The target is a transcription regulator PadR N-terminal domain-containing protein from Amycolatopsis.

Target sequence: MEISQLLKGVLDLAVLAVLREDDGYGYDVLRRLRQAGLDEVGDASVYGTLRRLYKGGLLTSYVVPSEEGPHRKYYSMNELGRRRLAESGNTWRTFAKTMDNLLGEAS

Starting nanobody, numbered sequentially along its chain: QVQLVESGGGLVQAGDSLTLSCAASGRTDDIFFMGWFRQHPGKEREFVASIDWDNGSTYYADSVKGRFTISRDDVKNMVYLQMNSLKPEDTAVYYCAANFNDVVINSPSDAQYWGQGTQVTVSS

A model of the two together, with the target as the first chain:
């Protein structure tokens, strides 16, 4: 099973987890995901996830003006997003524990 | 890839109005921003207007603010530029532009895809 297949199921959760730490724009979120060890994640997938979460009402956005660089659209997790992260995080932890038990590995 | 095709250019008199259209096709679901630039003879392309595809926020160059209006139809994948109170200095080739990232389009380096351009000529 390819890592990319696993990512399809959890990318929403990973993006919300990154935004919990700090607001971010698309490339910034991509960089933070890769720094956390998700090296296979592509920019189109991250941008699409941010837009889906925004359209789903889990994020707000704002533009930061810049004198010397591009003006970037930042995403911020709202209260509904925080509840989704908590709920999805609990679901993931239960799933991961179940898979570890089935595989005979300690978590 | 996205393809952008402009239409609606032409010859008009000073004070007239004109509407430009840009049709997007291909990977249109990936568009974040669309906009308009113009190029006067012998000059570099300059920003005119842009729009956030998701929330509809608009941005204008100072030289056209109050006279030009950008709008979108996200069902038809169209962007429009309504140009009112046209002046001879508005004479240029107008280019449609788009990007696939969350950078506001307000300079040529912010755009990733370009149309072929449509000529607007405003005579006095």
């Amino acid at each position: 099973m390819e890592i990319s297949q696993l990512l399809k199921g959890v990318l929403d959760l990973a993006v919300l987890a990154v935004l919990r730490e700090d607001d971010g724009y698309g490339y910034d979120v991509l960089r933070r995901l890769r720094q956390a060890g998700l090296d296979e994640v592509g920019d189109a997938s991250v941008y699409g996830t941010l837009r889906r979460l925004y359209k789903g009402g889990l994020l707000t956005s704002y533009v930061v003006p810049s004198e010397e660089g591009p003006h970037r659209k930042y995403y911020s997790m709202n209260e509904l997003g925080r509840r989704r992260l908590a709920e999805s995080g609990n679901t993931w932890r239960t799933f991961a524990k179940t898979m570890d038990n089935l595989l005979g590995e300690a978590s | 890839q996205v393809q952008l095709v402009e239409s609606g250019g032409g010859l008009v008199q000073a004070g007239d109005s004109l509407t430009l259209s840009c049709a997007a096709s291909g990977r249109t679901d990936d568009i974040f921003f669309m906009g308009w630039f113009r190029q006067h003879p012998g000059k570099e392309r300059e920003f005119v207007a842009s729009i956030d595809w998701d929330n509809g926020s608009t941005y204008y160059a100072d030289s056209v603010k109050g006279r030009f209006t950008i709008s979108r139809d996200d069902v038809k994948n169209m962007v429009y530029l309504q140009m009112n109170s046209l002046k001879p200095e508005d004479t240029a080739v107008y280019y449609c532009a788009a990007n696939f990232n969350d950078v506001v389009i307000n300079s040529p380096s912010d755009a990733q895809y370009w149309g072929q351009g449509t000529q607007v000529t405003v005579s006095s």

All structures and binding effects here come from computation rather than experiment.

The first step puts arginine in place of Ser107 in the binder's CDR3. Relative to the starting design, this variant probably binds better. The serine has no lasting contact, whereas the longer arginine reaches a target loop, hydrogen bonding to the Glu68 backbone and resting against Gly69. The variant becomes the template, the best design so far and the base for further mutations.

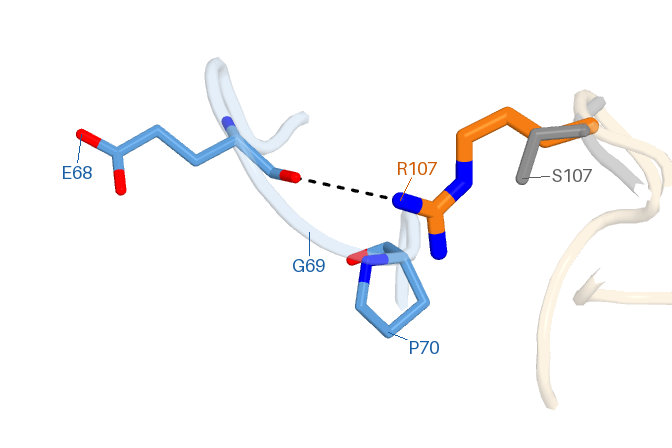
Arginine in place of Ser107 near target Glu68, Gly69 and Pro70, with the old side chain gray, the new one orange and the target blue. Dashes in these pictures mark polar contacts in a single prediction; the discussion ignores those that don't recur across predictions.

Next, CDR1 takes glutamate in place of Asp29, serine in place of Asp30 and tyrosine in place of Phe32. Together they strengthen the predicted interaction. Position 29 keeps its backbone hydrogen bond to target Arg51, and Ser30 adds another. Tyr32 lies against target Tyr47 and Arg51 as phenylalanine did, while its hydroxyl allows a hydrogen bond to target Tyr75. Either new bond could help, and all three mutations enter the template.

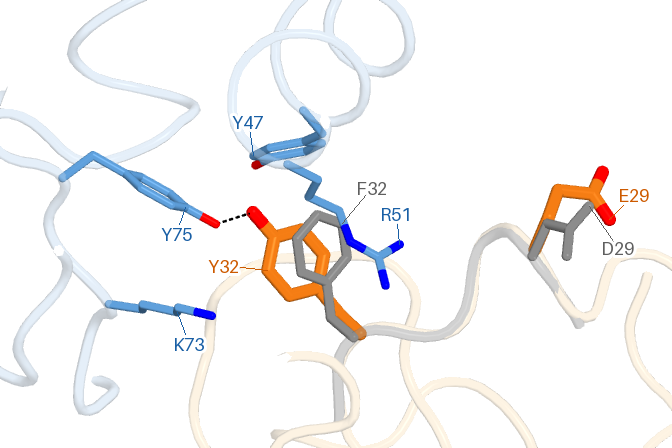
Tyrosine in place of Phe32 and glutamate in place of Asp29, with target Tyr47, Arg51, Lys73 and Tyr75.

CDR2 then receives arginine in place of Trp53, tyrosine in place of Asp54 and phenylalanine in place of Asn55. Against the template, computed binding is far worse. Beforehand, Trp53 grazes target Arg51, Asp54 forms salt bridges with target Arg51 and Lys55, and both Asp54 and Asn55 touch target Tyr54. The variant cannot be placed reliably, but removing an acid and adding a base plausibly suits this positive helix poorly.

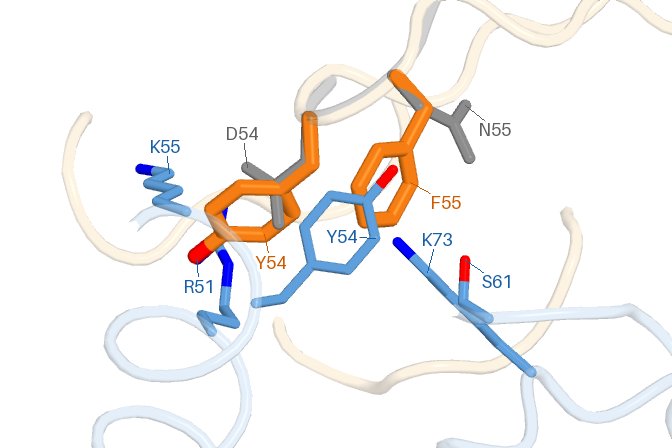
Tyrosine in place of Asp54 and phenylalanine in place of Asn55, overlaid on the earlier pose near target Arg51, Tyr54 and Lys55.

Phenylalanine in place of Tyr32, with glycine in place of Val103 in CDR3, greatly weakens modelled binding. The ring at 32 keeps its packing but loses the bond to target Tyr75, and glycine has no side chain to lay against target Pro70. Both losses may matter, and gains elsewhere, including a salt bridge from Asp102 to target Arg72, do not compensate.

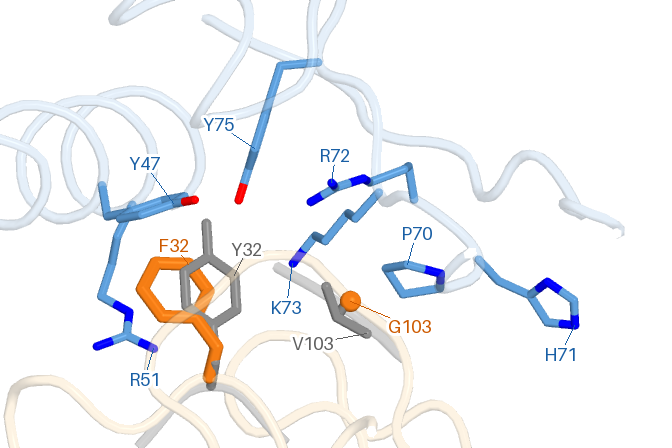
Phenylalanine in place of Tyr32 and glycine in place of Val103, with target Tyr47, Arg51, Pro70 and Tyr75.

With serine in place of Asp52 in CDR2 and glycine in place of Arg107, predicted affinity drops sharply. In the template, Asp52 pairs with target Lys73, while Arg107 now only skims the target loop from Glu68 to Pro70. Losing the salt bridge is a reasonable suspect, though the variant's pose is uncertain and the two effects cannot be separated.

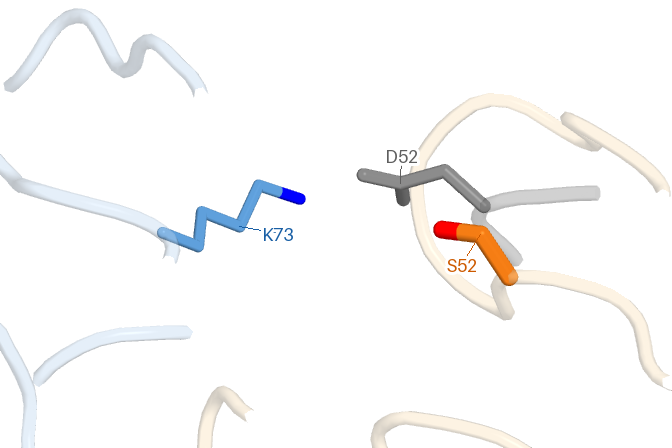
Serine in place of Asp52, beside target Lys73.

From what the model says, combining tyrosine in place of Phe33, asparagine in place of Ser57 and glycine in place of Asn106 likely diminishes binding. Either ring at 33 only brushes the target, and position 57 makes no steady contact. The clearest change, and a possible cause, is the loss of Asn106's hydrogen bond to target His71.

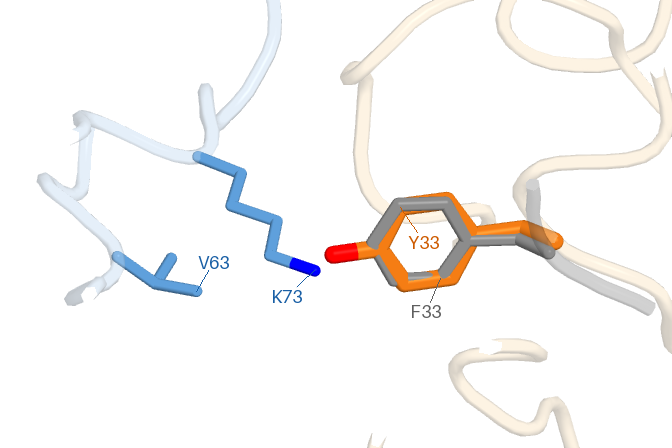
Tyrosine in place of Phe33, near target Val63 and Lys73.

Relative to the template, a variant with phenylalanine in place of Asp102 in CDR3 probably binds far worse. The backbone pairing with target Lys73 survives, and the ring presses against target Gly26, Tyr47, Leu50, Lys73 and Tyr75. However, aspartate's hydrogen bond to the Gly26 backbone disappears, as do Tyr32's bond to Tyr75 and Asn101's contact with Tyr47. Extra packing appears to be a poor trade for well-placed polar bonds here.

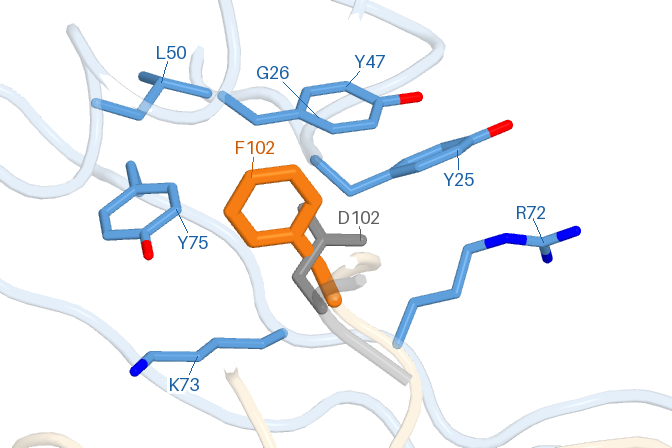
Phenylalanine in place of Asp102, among target Gly26, Tyr47, Leu50, Lys73 and Tyr75.

The thing to know about leucine in place of Asn106 is that it leaves the predicted interaction about the same. A hydrogen bond to target His71 gives way to packing against that residue, suggesting that either kind of contact serves. The template keeps asparagine.

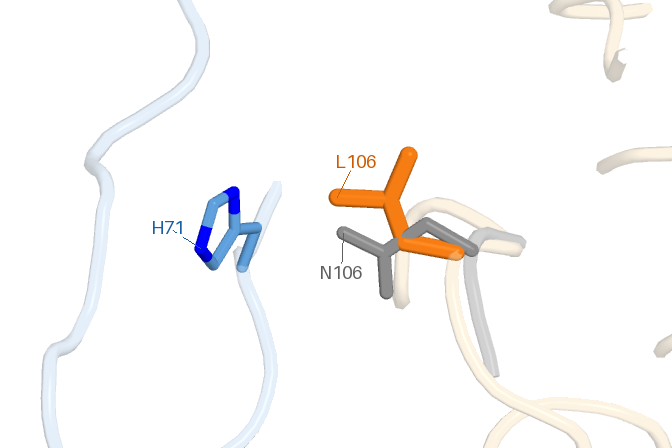
Leucine in place of Asn106, beside target His71.

Asparagine in place of Phe100 in CDR3 gives worse computed binding than the template. Phenylalanine hardly reaches target Tyr47, so losing that contact explains little. Yet Tyr32 also loses its bond to target Tyr75, hinting that the ring at 100 helps position its neighbours.

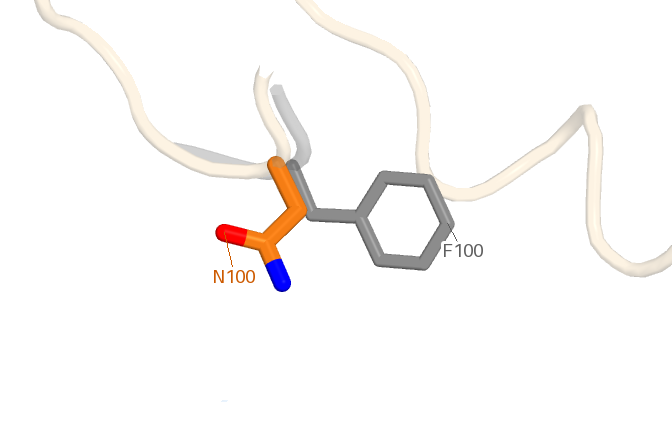
Asparagine in place of Phe100, with no target residue close enough to draw.

Arginine in place of Tyr32, alongside leucine in place of Val103, weakens modelled binding. Leucine keeps the contact with target Pro70 and adds Arg72. Arginine still meets target Tyr47 and bonds to Tyr75, but brings positive charge close to target Arg51 and Lys73. That repulsion may contribute, as may the loss of Asp54's salt bridge to target Lys55.

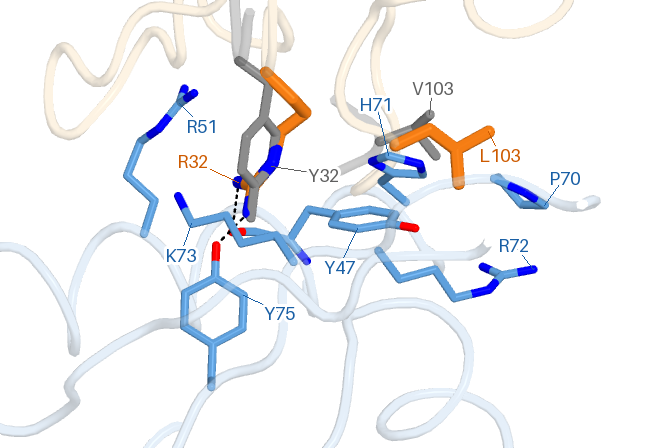
Arginine in place of Tyr32 and leucine in place of Val103, with target Tyr47, Arg51, Pro70, Arg72 and Lys73.

Another step introduces arginine in place of Ile31, aspartate in place of Arg107 and valine in place of Asp110. Predicted affinity falls steeply. Position 31 keeps its backbone bond to target Arg51, and position 110 still grazes target Pro70. Position 107 loses its light contacts, and Asn55 leaves target Tyr54. These changes hardly explain so large a drop, though arginine near target Arg51 and aspartate near target Glu68 could both be repelled.

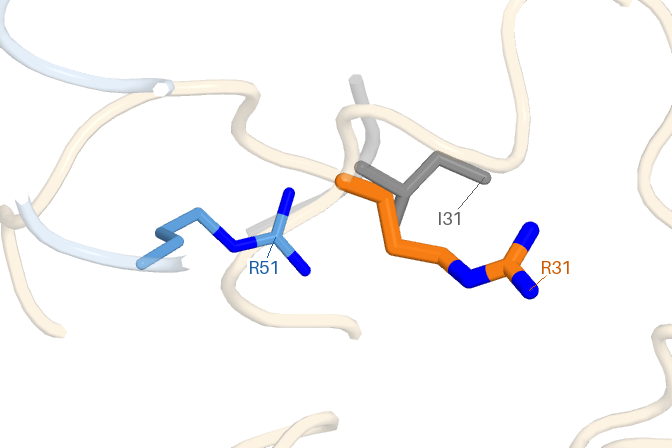
Arginine in place of Ile31, beside target Arg51.

According to the model, asparagine in place of Tyr32 with glutamate in place of Asp54 likely reduces binding. Asn32 bonds to target Lys73 but gives up the aromatic packing against Tyr47 and Arg51. The longer Glu54 engages target Lys73 and Tyr75 instead of bridging to Arg51 and Lys55. Keeping a charge does not guarantee keeping its partners.

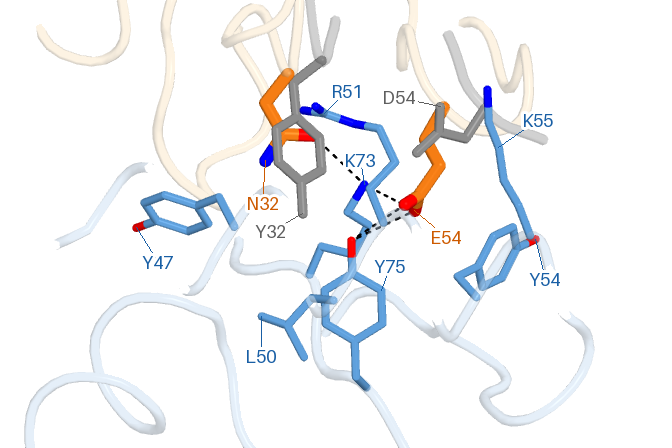
Glutamate in place of Asp54 and asparagine in place of Tyr32, with target Tyr47, Arg51, Lys55, Lys73 and Tyr75.

With valine in place of Glu29, the nanobody probably binds about as well as the template. The backbone bond to target Arg51 fades to a slight touch, while Asp54 gains packing against target Lys55 and Asp102 pairs with target Arg72. The lost bond may be dispensable or simply offset. Glu29 stays.

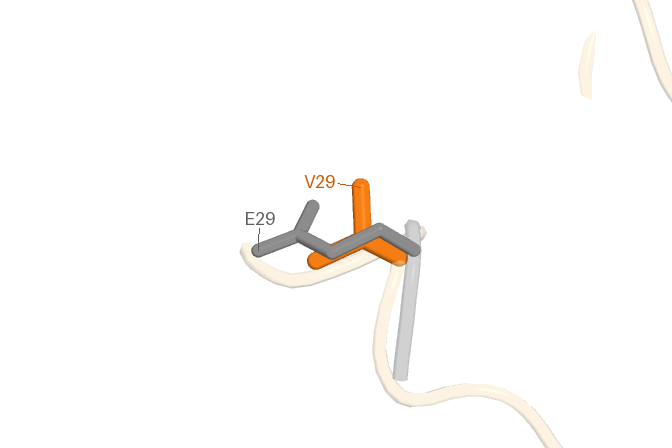
Valine in place of Glu29, with no target residue near enough to show.

Pairing alanine in place of Met34 with valine in place of Asn101 strengthens the predicted interaction. Neither residue at 34 has a lasting target contact. Valine sits against target Tyr47 as asparagine did, and its nonpolar surface may suit the ring better. Asp54 and Val103 also gain packing against target Lys55 and Arg72, respectively. Neither mutation can be credited alone, and both join the template.

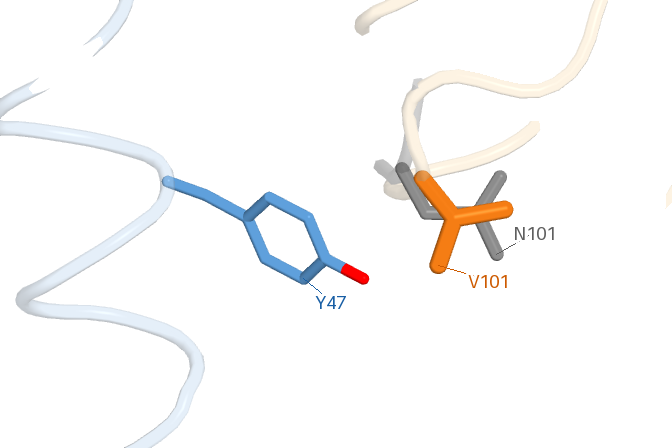
Valine in place of Asn101, beside target Tyr47.

Against this template, tyrosine in place of Asp52 gives far worse computed binding. The ring contacts target Tyr54 and Lys73, and Asn55 gains a hydrogen bond to that Tyr54, but the salt bridge to Lys73 is gone. This single mutation suggests that a small acid serves position 52 better than added bulk.

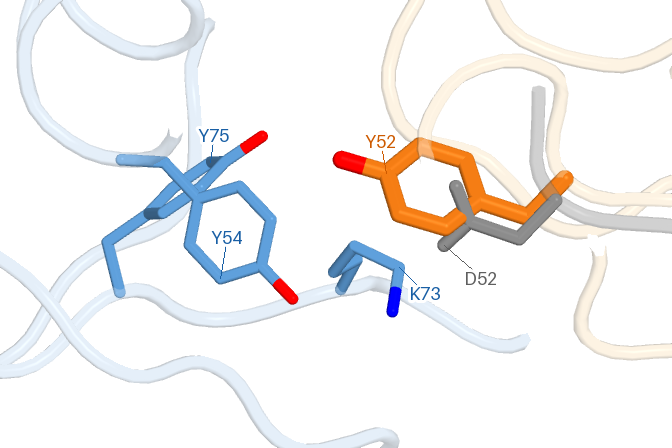
Tyrosine in place of Asp52, with target Tyr54, Lys73 and Tyr75.

Glutamate in place of Asp102, with aspartate in place of Arg107, greatly weakens modelled binding. Glu102 retains the backbone pairing with target Lys73 but loses the bond to target Gly26, and both it and Val101 come away from target Tyr47. The longer acid may fit poorly, although Asp107, which loses touch with the target loop, could share the blame.

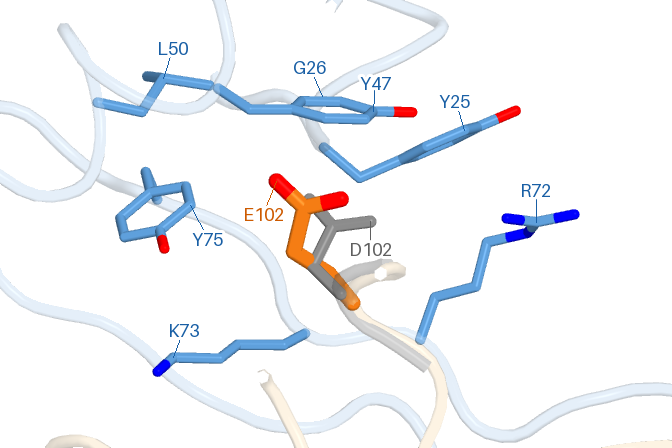
Glutamate in place of Asp102, with target Gly26, Tyr47 and Lys73.

With tryptophan in place of Tyr32, asparagine in place of Val101 and isoleucine in place of Gln112, predicted affinity goes far down. Tryptophan lies against target Tyr47, Arg51 and Tyr75 but lacks the hydrogen bond to Tyr75. Asn101 scarcely reaches Tyr47, and Asp102 loses its contact there too. Position 112 stays off the interface, so a looser fit around these target tyrosines is a plausible cause.

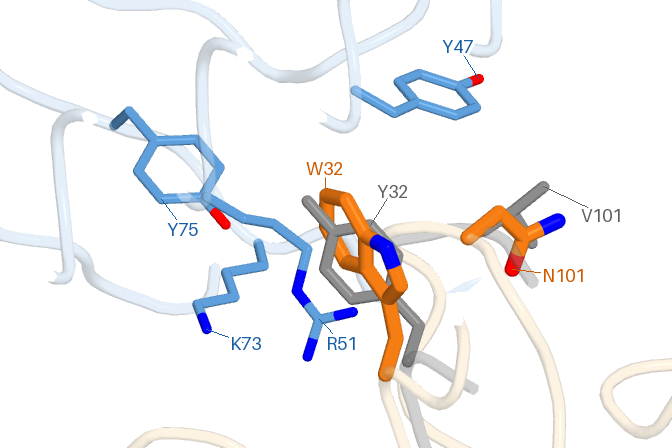
Tryptophan in place of Tyr32 and asparagine in place of Val101, with target Tyr47, Arg51 and Tyr75.

The best design overall carries Glu29, Ser30, Tyr32, Ala34, Val101 and Arg107. It is predicted to bind far better than the starting nanobody, with a confidently modelled interface.

Final sequence: QVQLVESGGGLVQAGDSLTLSCAASGRTESIYFAGWFRQHPGKEREFVASIDWDNGSTYYADSVKGRFTISRDDVKNMVYLQMNSLKPEDTAVYYCAANFVDVVINRPSDAQYWGQGTQVTVSS

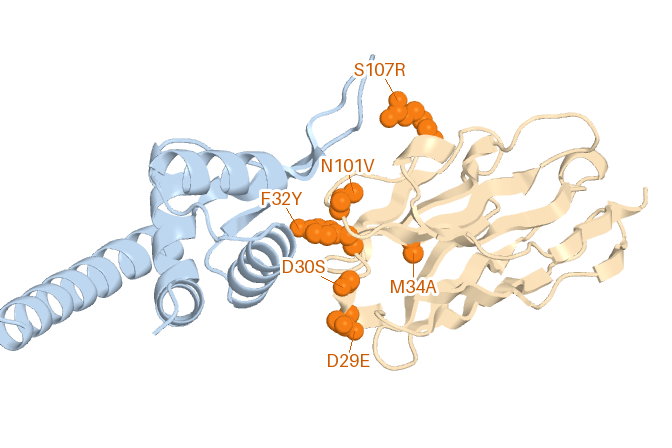
The whole final complex, with the target pale blue, the binder pale orange and side chains that differ from the start as orange spheres.

For this target, the predictions favor short acids at three binder positions: Asp52 facing target Lys73, Asp54 facing target Arg51 and Lys55, and Asp102 bonding to the target's Gly26 backbone. They favor tyrosine at 32, which combines packing against target Tyr47 and Arg51 with a bond to Tyr75. In CDR3, compact valines at 101, 103 and 104 cover target Tyr47, Pro70, Arg72, Val63 and His71, while the backbones of 102 and 104 pair with target Lys73 and His71. Phe100 seems worth keeping as support, whereas 29 tolerates valine and 106 tolerates leucine.

The predictions disfavor aromatic rings at 52 or 102. Less certainly, since these mutations came in groups, they also disfavor longer acids at 54 or 102, glycine at 103 or 106, aspartate at 107, and added positive charge near target Arg51 and Lys73.